Minibinder mutations against a Flectobacillus HTH LytTR-type domain-containing protein

Target, an HTH LytTR-type domain-containing protein from Flectobacillus (possibly a single domain of it): MLTFKYPMPSVKANQSSIFCIDKEYFSSDQIVSLIADGNYSSIHLANGKVYISARTLKKYDLILSNLGFIRIHKSSIINPNYVVACPVPEVKLSNGQTLAVSRRKISEVRRRFR

Starting binder: SELDNFLSKAFSPRFKEQIKERLRRYLAELRADPNVPPPRHIVVPESASAAEKRFARFVLRLLRRGGAEEFAREVIRRLN

Computed backbone of the complex, before any changes:
Amino acid sequence: MLTFKYPMPSVKANQSSIFCIDKEYFSSDQIVSLIADGNYSSIHLANGKVYISARTLKKYDLILSNLGFIRIHKSSIINPNYVVACPVPEVKLSNGQTLAVSRRKISEVRRRFR
Amino acid sequence: SELDNFLSKAFSPRFKEQIKERLRRYLAELRADPNVPPPRHIVVPESASAAEKRFARFVLRLLRRGGAEEFAREVIRRLN
Repeated sequence: MLTFKYPMPSVKANQSSIFCIDKEYFSSDQIVSLIADGNYSSIHLANGKVYISARTLKKYDLILSNLGFIRIHKSSIINPNYVVACPVPEVKLSNGQTLAVSRRKISEVRRRFR
Repeated sequence: SELDNFLSKAFSPRFKEQIKERLRRYLAELRADPNVPPPRHIVVPESASAAEKRFARFVLRLLRRGGAEEFAREVIRRLN
């Protein structure tokens, strides 16, 4: 299982969780965004790595929602720590991505990022 | 075949090497433990094209069907 269940303690209760992909460990803090394409997800890391994952965005949403990640669209989860601008109905991320916000999420996203 | 159709595309050497590297690691893992599951993830270059990303997904999909070891060897051979 690549997605790390809580058997390895994250450092503090108010900090990120640890992920293991292909025996590499990284913090959820290093994840910028997750993008769906059908049943596959692209995981975009802050260091520029992109993992193509055979796990659905719904699965990642279940794991990441408790860590402050936001499902802004049926096809997109973002880490708010990487938002550089939020000209709704879009968000702009520090890695250069511009992602659409679904209509149902616009009010929540606007409140979160002013 | 579907593999032949993908391989008619021009893939970058960096993309090919990332695919081959992951598959070689999987084959090595199988030698140590025949019950190791196939990869669920594969790294691609940040610059990977849409066609390259579709190929990576295709590889992940086919590895989860039976015959994953044989398929992995065939992909490595074809990308050489």

All structures and binding outcomes here are computed predictions, not experimental measurements.

1. Leu60→Trp changes a binder helix 3 residue that rests against target Tyr40 and Ile52. Against the starting design, it is predicted to lose heavily on binding. The variant has no reliable bound position, suggesting that the indole is too bulky for this spot.

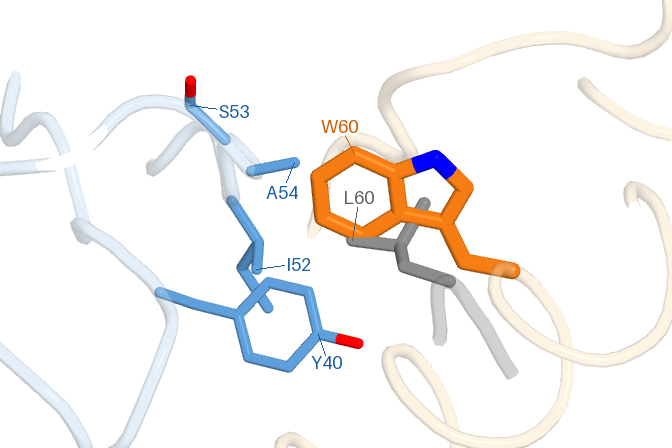
Leu60→Trp near target Tyr40, Ile52 and Ala54, with the old side chain gray, the new one orange and target residues blue. The close-ups each come from a single predicted structure, whose polar contacts are dashed; the discussion ignores those that don't recur across predictions.

2. Arg61→Gly removes a binder helix 3 side chain that only grazes target Tyr40. The prediction is no real difference in affinity, and Arg61 stays. Gly61 makes a backbone hydrogen bond to Tyr40, and the arginine appears dispensable.

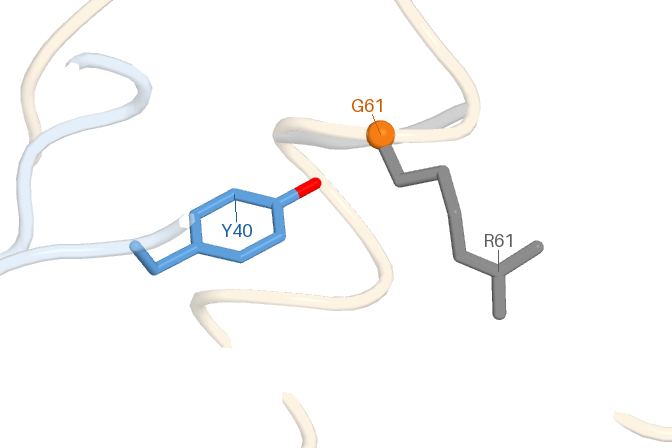
Arg61→Gly beside target Tyr40.

3. Val43→Leu lengthens a binder strand residue lying against target Lys49 and Tyr51. For predicted binding, the mutation is beneficial, and this variant becomes the running best. Leu43 has the same partners, and probably fits the tyrosine ring and the lysine's hydrocarbon stem more snugly.

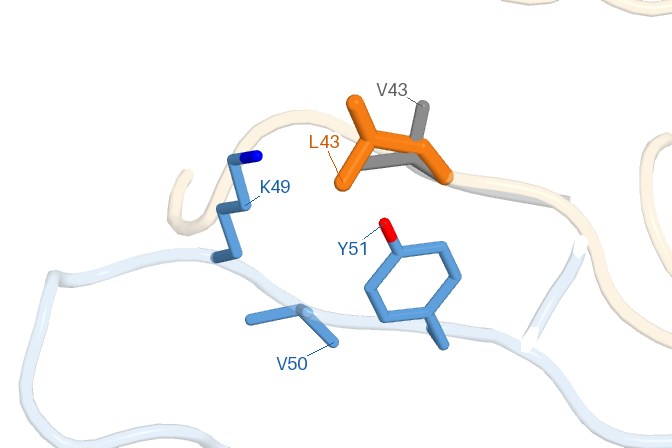
Val43→Leu with target Lys49, Val50 and Tyr51.

4. His41→Gln replaces a binder strand residue that touches target Ile21 and Ser53 and hydrogen-bonds to Ser53 and Tyr60. Following the mutation, the modelled complex is less stable. Gln41 keeps the packing but neither hydrogen bond, which may explain the loss. Binder Lys53 also leaves target Ile52.

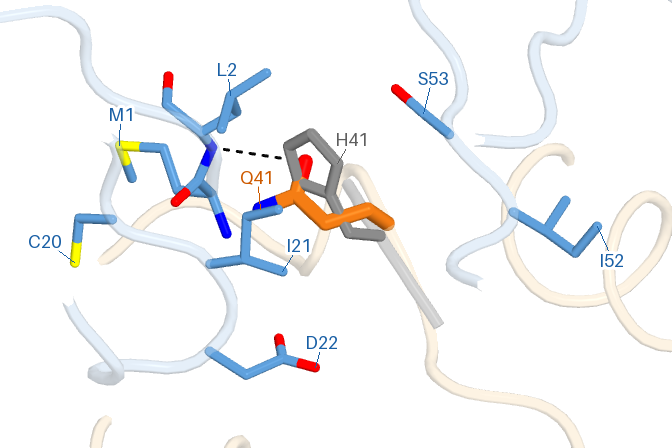
His41→Gln near target Ile21, Asp22 and Ser53.

5. Leu43→His alters the binder strand residue covering target Lys49 and Tyr51. Against the running best, it is expected to lose by a wide margin on binding. No dependable complex emerges, perhaps because a polar ring cannot replace leucine's nonpolar packing.

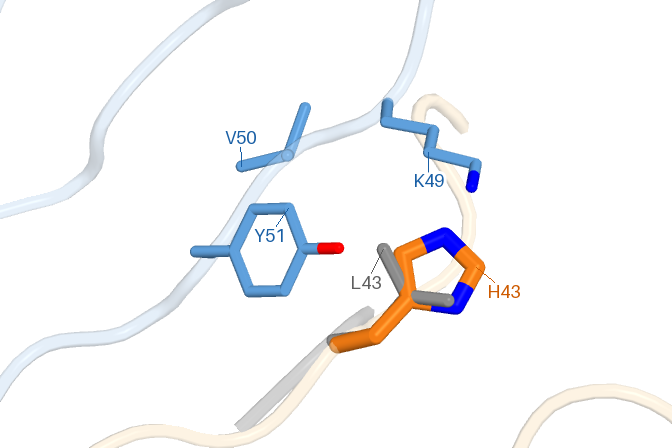
Leu43→His with target Lys49, Val50 and Tyr51.

6. Arg22→Lys changes a binder helix 2 residue that touches target Asp22 and forms a salt bridge with it. Computed affinity shows no real difference, so the running best stands. Lys22 pairs with target Glu24 instead, possibly offsetting the lost bridge. Binder Arg25 and Lys53 lose their contacts with target Asp22 and Ile52, respectively.

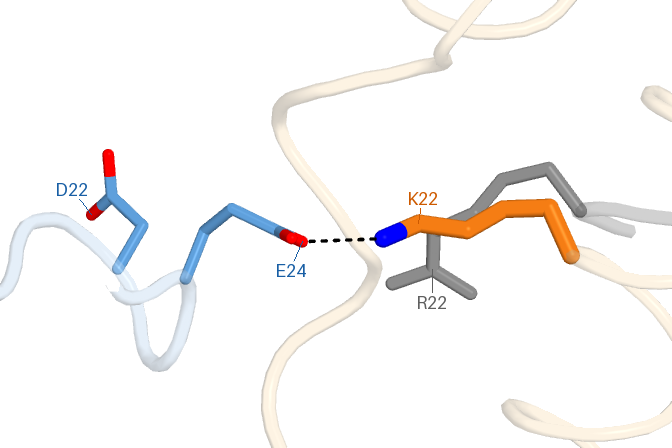
Arg22→Lys near target Asp22 and Glu24.

7. Arg25→Tyr replaces another binder helix 2 residue salt-bridged to target Asp22. As far as predicted binding goes, it is detrimental. Tyr25 leans on target Lys23, which loses its salt bridge to binder Glu29. The new packing apparently cannot make up for the lost charge pairing.

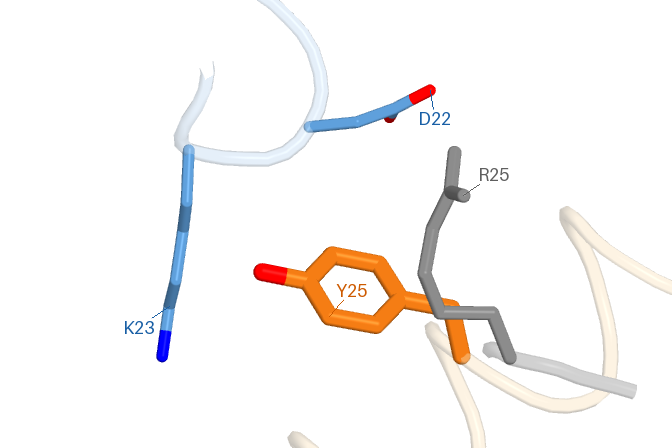
Arg25→Tyr beside target Asp22 and Lys23.

8. Glu46→Leu changes a binder loop residue that sits against target Val50. The resulting complex is predicted to be less stable. Leu46 only brushes target Gly48 and Val50, and binder Lys53 loses target Ile52. Leucine seems to find little nonpolar surface to bury here.

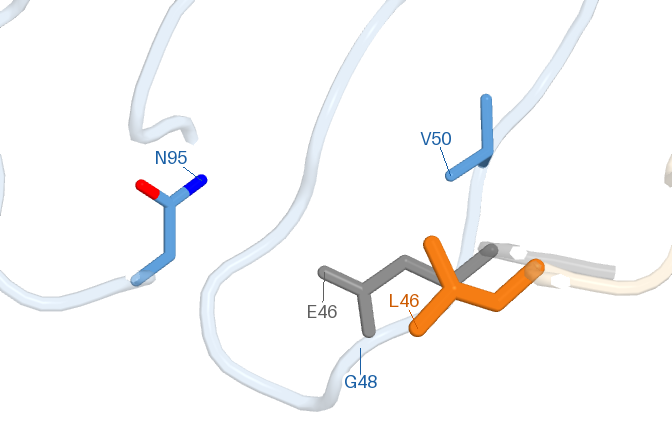
Glu46→Leu near target Gly48, Val50 and Asn95.

9. Arg25→Glu reverses the charge of a binder residue paired with target Asp22. Against the running best, it loses on predicted binding. Glu25 makes no lasting target contact, and binder Arg22 and Glu29 lose their salt bridges, although binder Arg40 gains one with target Asp22. As with tyrosine, removing the positive charge is the likely cost.

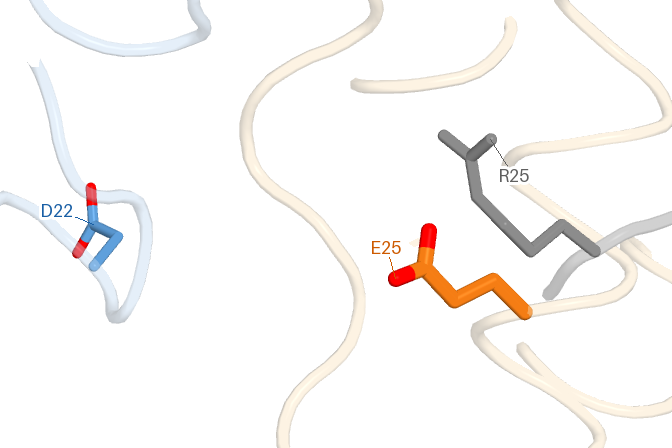
Arg25→Glu with target Asp22.

10. Ala56→Ser adds a hydroxyl to a binder helix 3 residue touching target Ile52. The expected affinity is about the same, and Ala56 stays. Ser56 still meets Ile52, presumably because it is small enough for the same space.

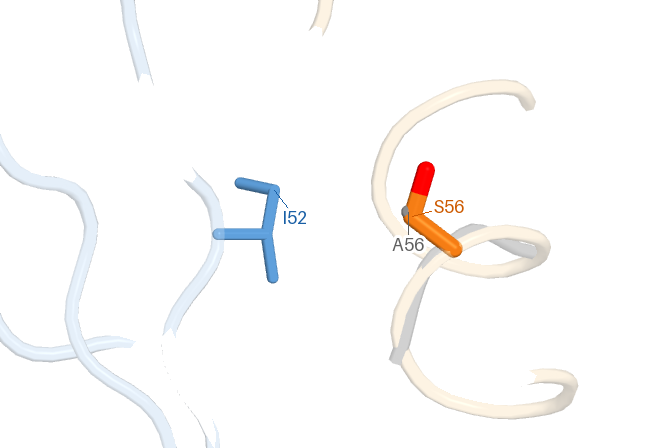
Ala56→Ser beside target Ile52.

11. His41→Asn shortens the binder residue that contacts target Ile21 and hydrogen-bonds to Ser53 and Tyr60. For modelled binding, it is detrimental. Asn41 touches target Glu24, Tyr51 and Ser53 but hydrogen-bonds only to Ser53. The missing Tyr60 bond may be responsible, along with the salt bridges lost by binder Arg22, Arg25 and Glu29.

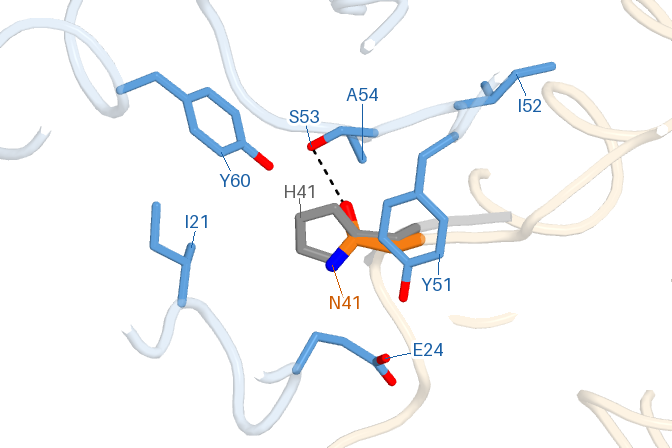
His41→Asn among target Glu24, Tyr51, Ser53 and Tyr60.

12. Pro45→Asp changes a binder strand residue with no consistent target contact. Following the mutation, the complex is predicted to be more stable, and this variant becomes the running best. Asp45 lies against target Lys49, where a negative charge plausibly helps. Binder His41 also gains target Tyr51, while binder Glu29 loses its bridge to target Lys23, so the effect may not be purely local.

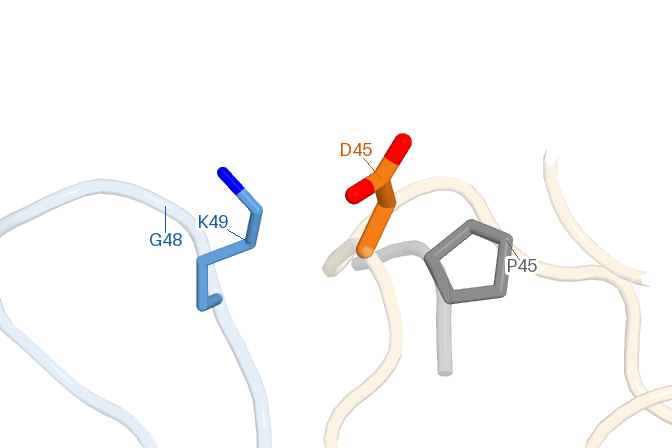
Pro45→Asp near target Gly48 and Lys49.

13. Leu43→Ala trims the binder side chain over target Lys49 and Tyr51. Against the running best, it is predicted to lose on binding. Ala43 still touches both, but a methyl group probably covers too little of them, consistent with leucine's advantage over valine.

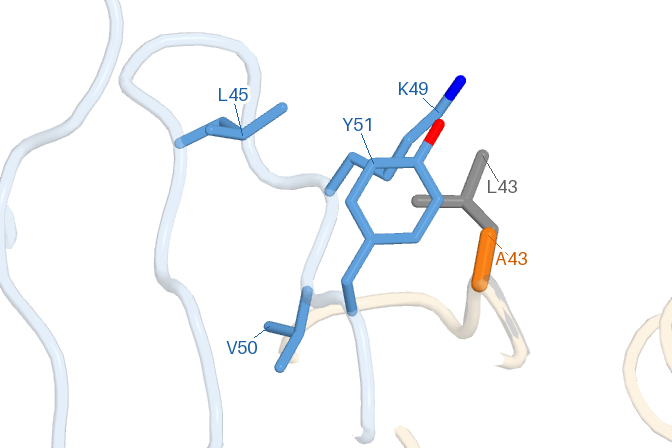
Leu43→Ala with target Leu45, Lys49 and Tyr51.

14. Ile42→Gly changes a binder strand residue whose backbone hydrogen-bonds to that of target Ile52. The prediction is a large loss in affinity. The binder can no longer be placed with confidence. Glycine could form the same bond, so the likely cause is a more flexible strand without the support of isoleucine's side chain.

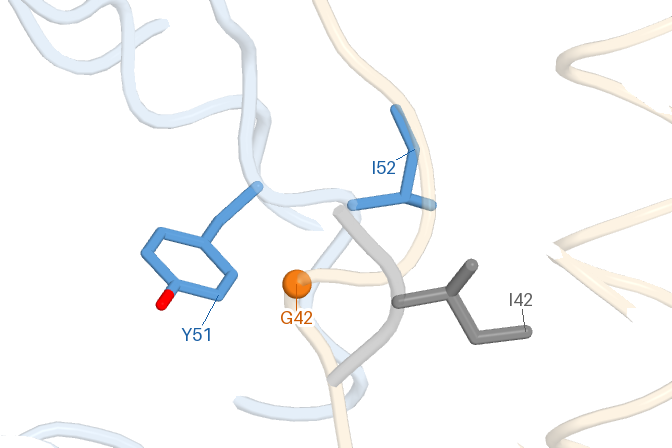
Ile42→Gly, overlaid on the earlier design's pose, with target Tyr51 and Ile52.

15. Arg22→Val replaces a binder helix 2 residue salt-bridged to target Asp22. For predicted binding, it is strongly beneficial, and this variant becomes the running best. Val22 has no persistent target contact. Binder Arg40 now pairs with target Asp22 and rests on Ala54, while binder Asp45 leaves target Lys49. Removing a competing positive charge may let the Arg40 loop settle, though the same bridge appears in variant 9 and so cannot be the whole explanation.

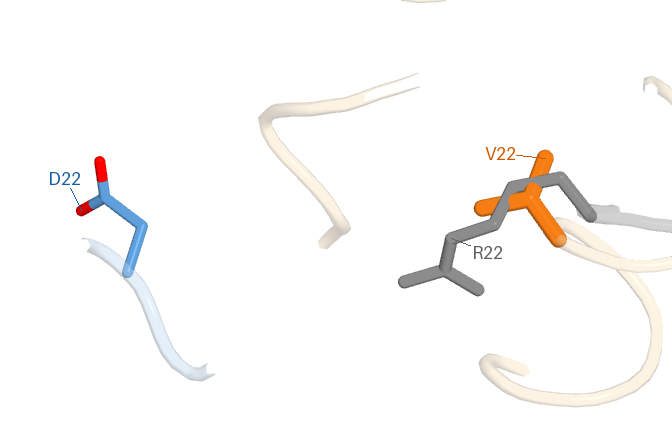
Arg22→Val with target Asp22.

16. Glu46→Tyr changes the binder loop residue that now hydrogen-bonds to target His44, touches Val50 and pairs backbones with Gly48. The modelled complex is about equally stable, and Glu46 stays. Tyr46 keeps the Gly48 and Val50 contacts and lies against His44, apparently an even trade for the hydrogen bond.

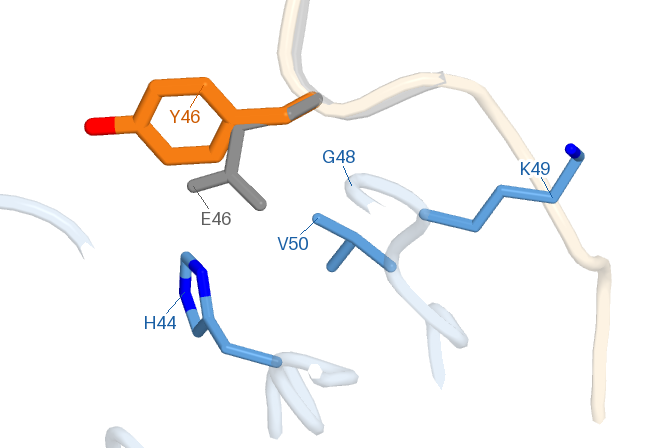
Glu46→Tyr near target His44, Gly48 and Val50.

17. Ala56→Gln lengthens the binder helix 3 residue facing target Ile52. Against the running best, it is expected to lose badly on binding. No trustworthy bound arrangement is found. Since serine is tolerated, size is a likelier cause than polarity.

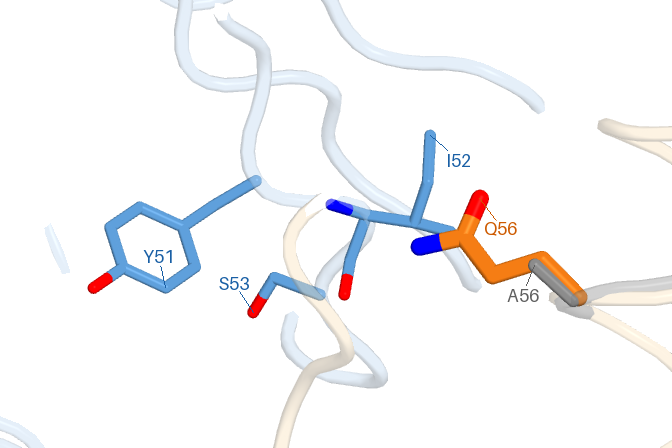
Ala56→Gln, overlaid on the earlier design's pose, with target Tyr51, Ile52 and Ser53.

18. Ala56→Phe puts an aromatic ring at the same binder contact with target Ile52. The computed result is a large loss in affinity. This variant also lacks a reliable placement, suggesting that even nonpolar bulk crowds the gap between helix and target.

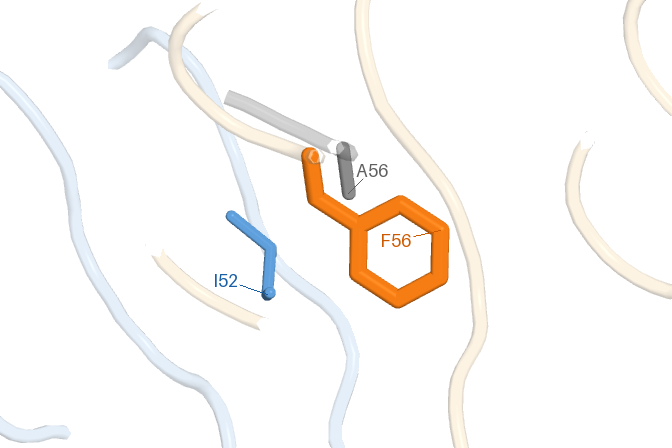
Ala56→Phe beside target Ile52.

19. His41→Ile replaces the binder residue now nestled among target Ile21, Asp22, Glu24, Phe26, Tyr51 and Ser53, with hydrogen bonds to Ser53 and Tyr60. As far as predicted binding goes, it is detrimental. Ile41 keeps most of the packing but neither hydrogen bond, and binder Arg40 loses its bridge to target Asp22. Every replacement tried here loses the Tyr60 bond, which points to that bond as part of histidine's advantage.

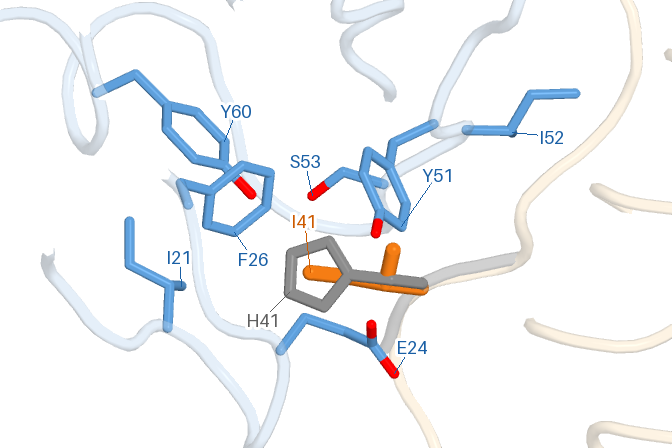
His41→Ile among target Glu24, Phe26, Tyr51, Ser53 and Tyr60.

The best design overall is variant 15, which carries Arg22→Val/Val43→Leu/Pro45→Asp. It has a confidently modelled interface and is predicted to bind far better than the starting design.

Final binder: SELDNFLSKAFSPRFKEQIKEVLRRYLAELRADPNVPPPRHILVDESASAAEKRFARFVLRLLRRGGAEEFAREVIRRLN

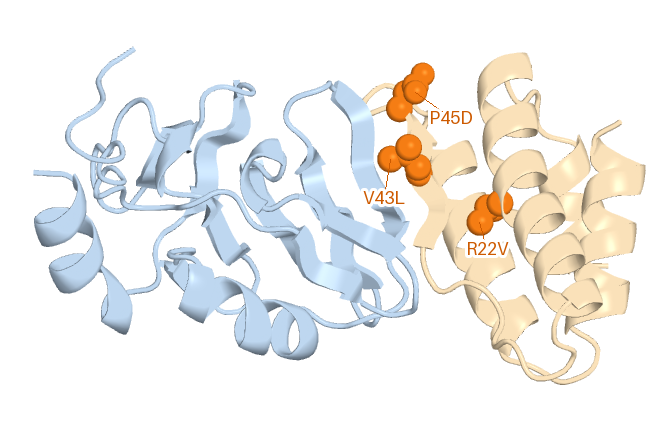
The final complex, with the target pale blue, the binder pale orange and the side chains of Arg22→Val/Val43→Leu/Pro45→Asp as orange spheres.

The predictions favor a binder strand that pairs with the target's strand, with the backbones of binder Ile42 and Val44 bonded to target Ile52 and Val50. Along the binder strand, they favor histidine at 41 to reach target Ser53 and Tyr60, leucine at 43 to cover target Lys49 and Tyr51, and aspartate over proline at 45. Glycine at 42 and alanine or histidine at 43 are disfavored.

Where binder helix 3 meets target Tyr40 and Ile52, the predictions favor a small residue at 56, alanine or serine, and leucine over tryptophan at 60. Near target Asp22 and Glu24, they favor arginine at binder position 25 but valine at 22, with binder Arg40 supplying the bridge to Asp22. Binder position 46 accepts glutamate or tyrosine better than leucine, and 61 tolerates glycine. The changes most worth avoiding, by predicted cost, are bulky side chains at 56 or 60, glycine at 42 and histidine at 43.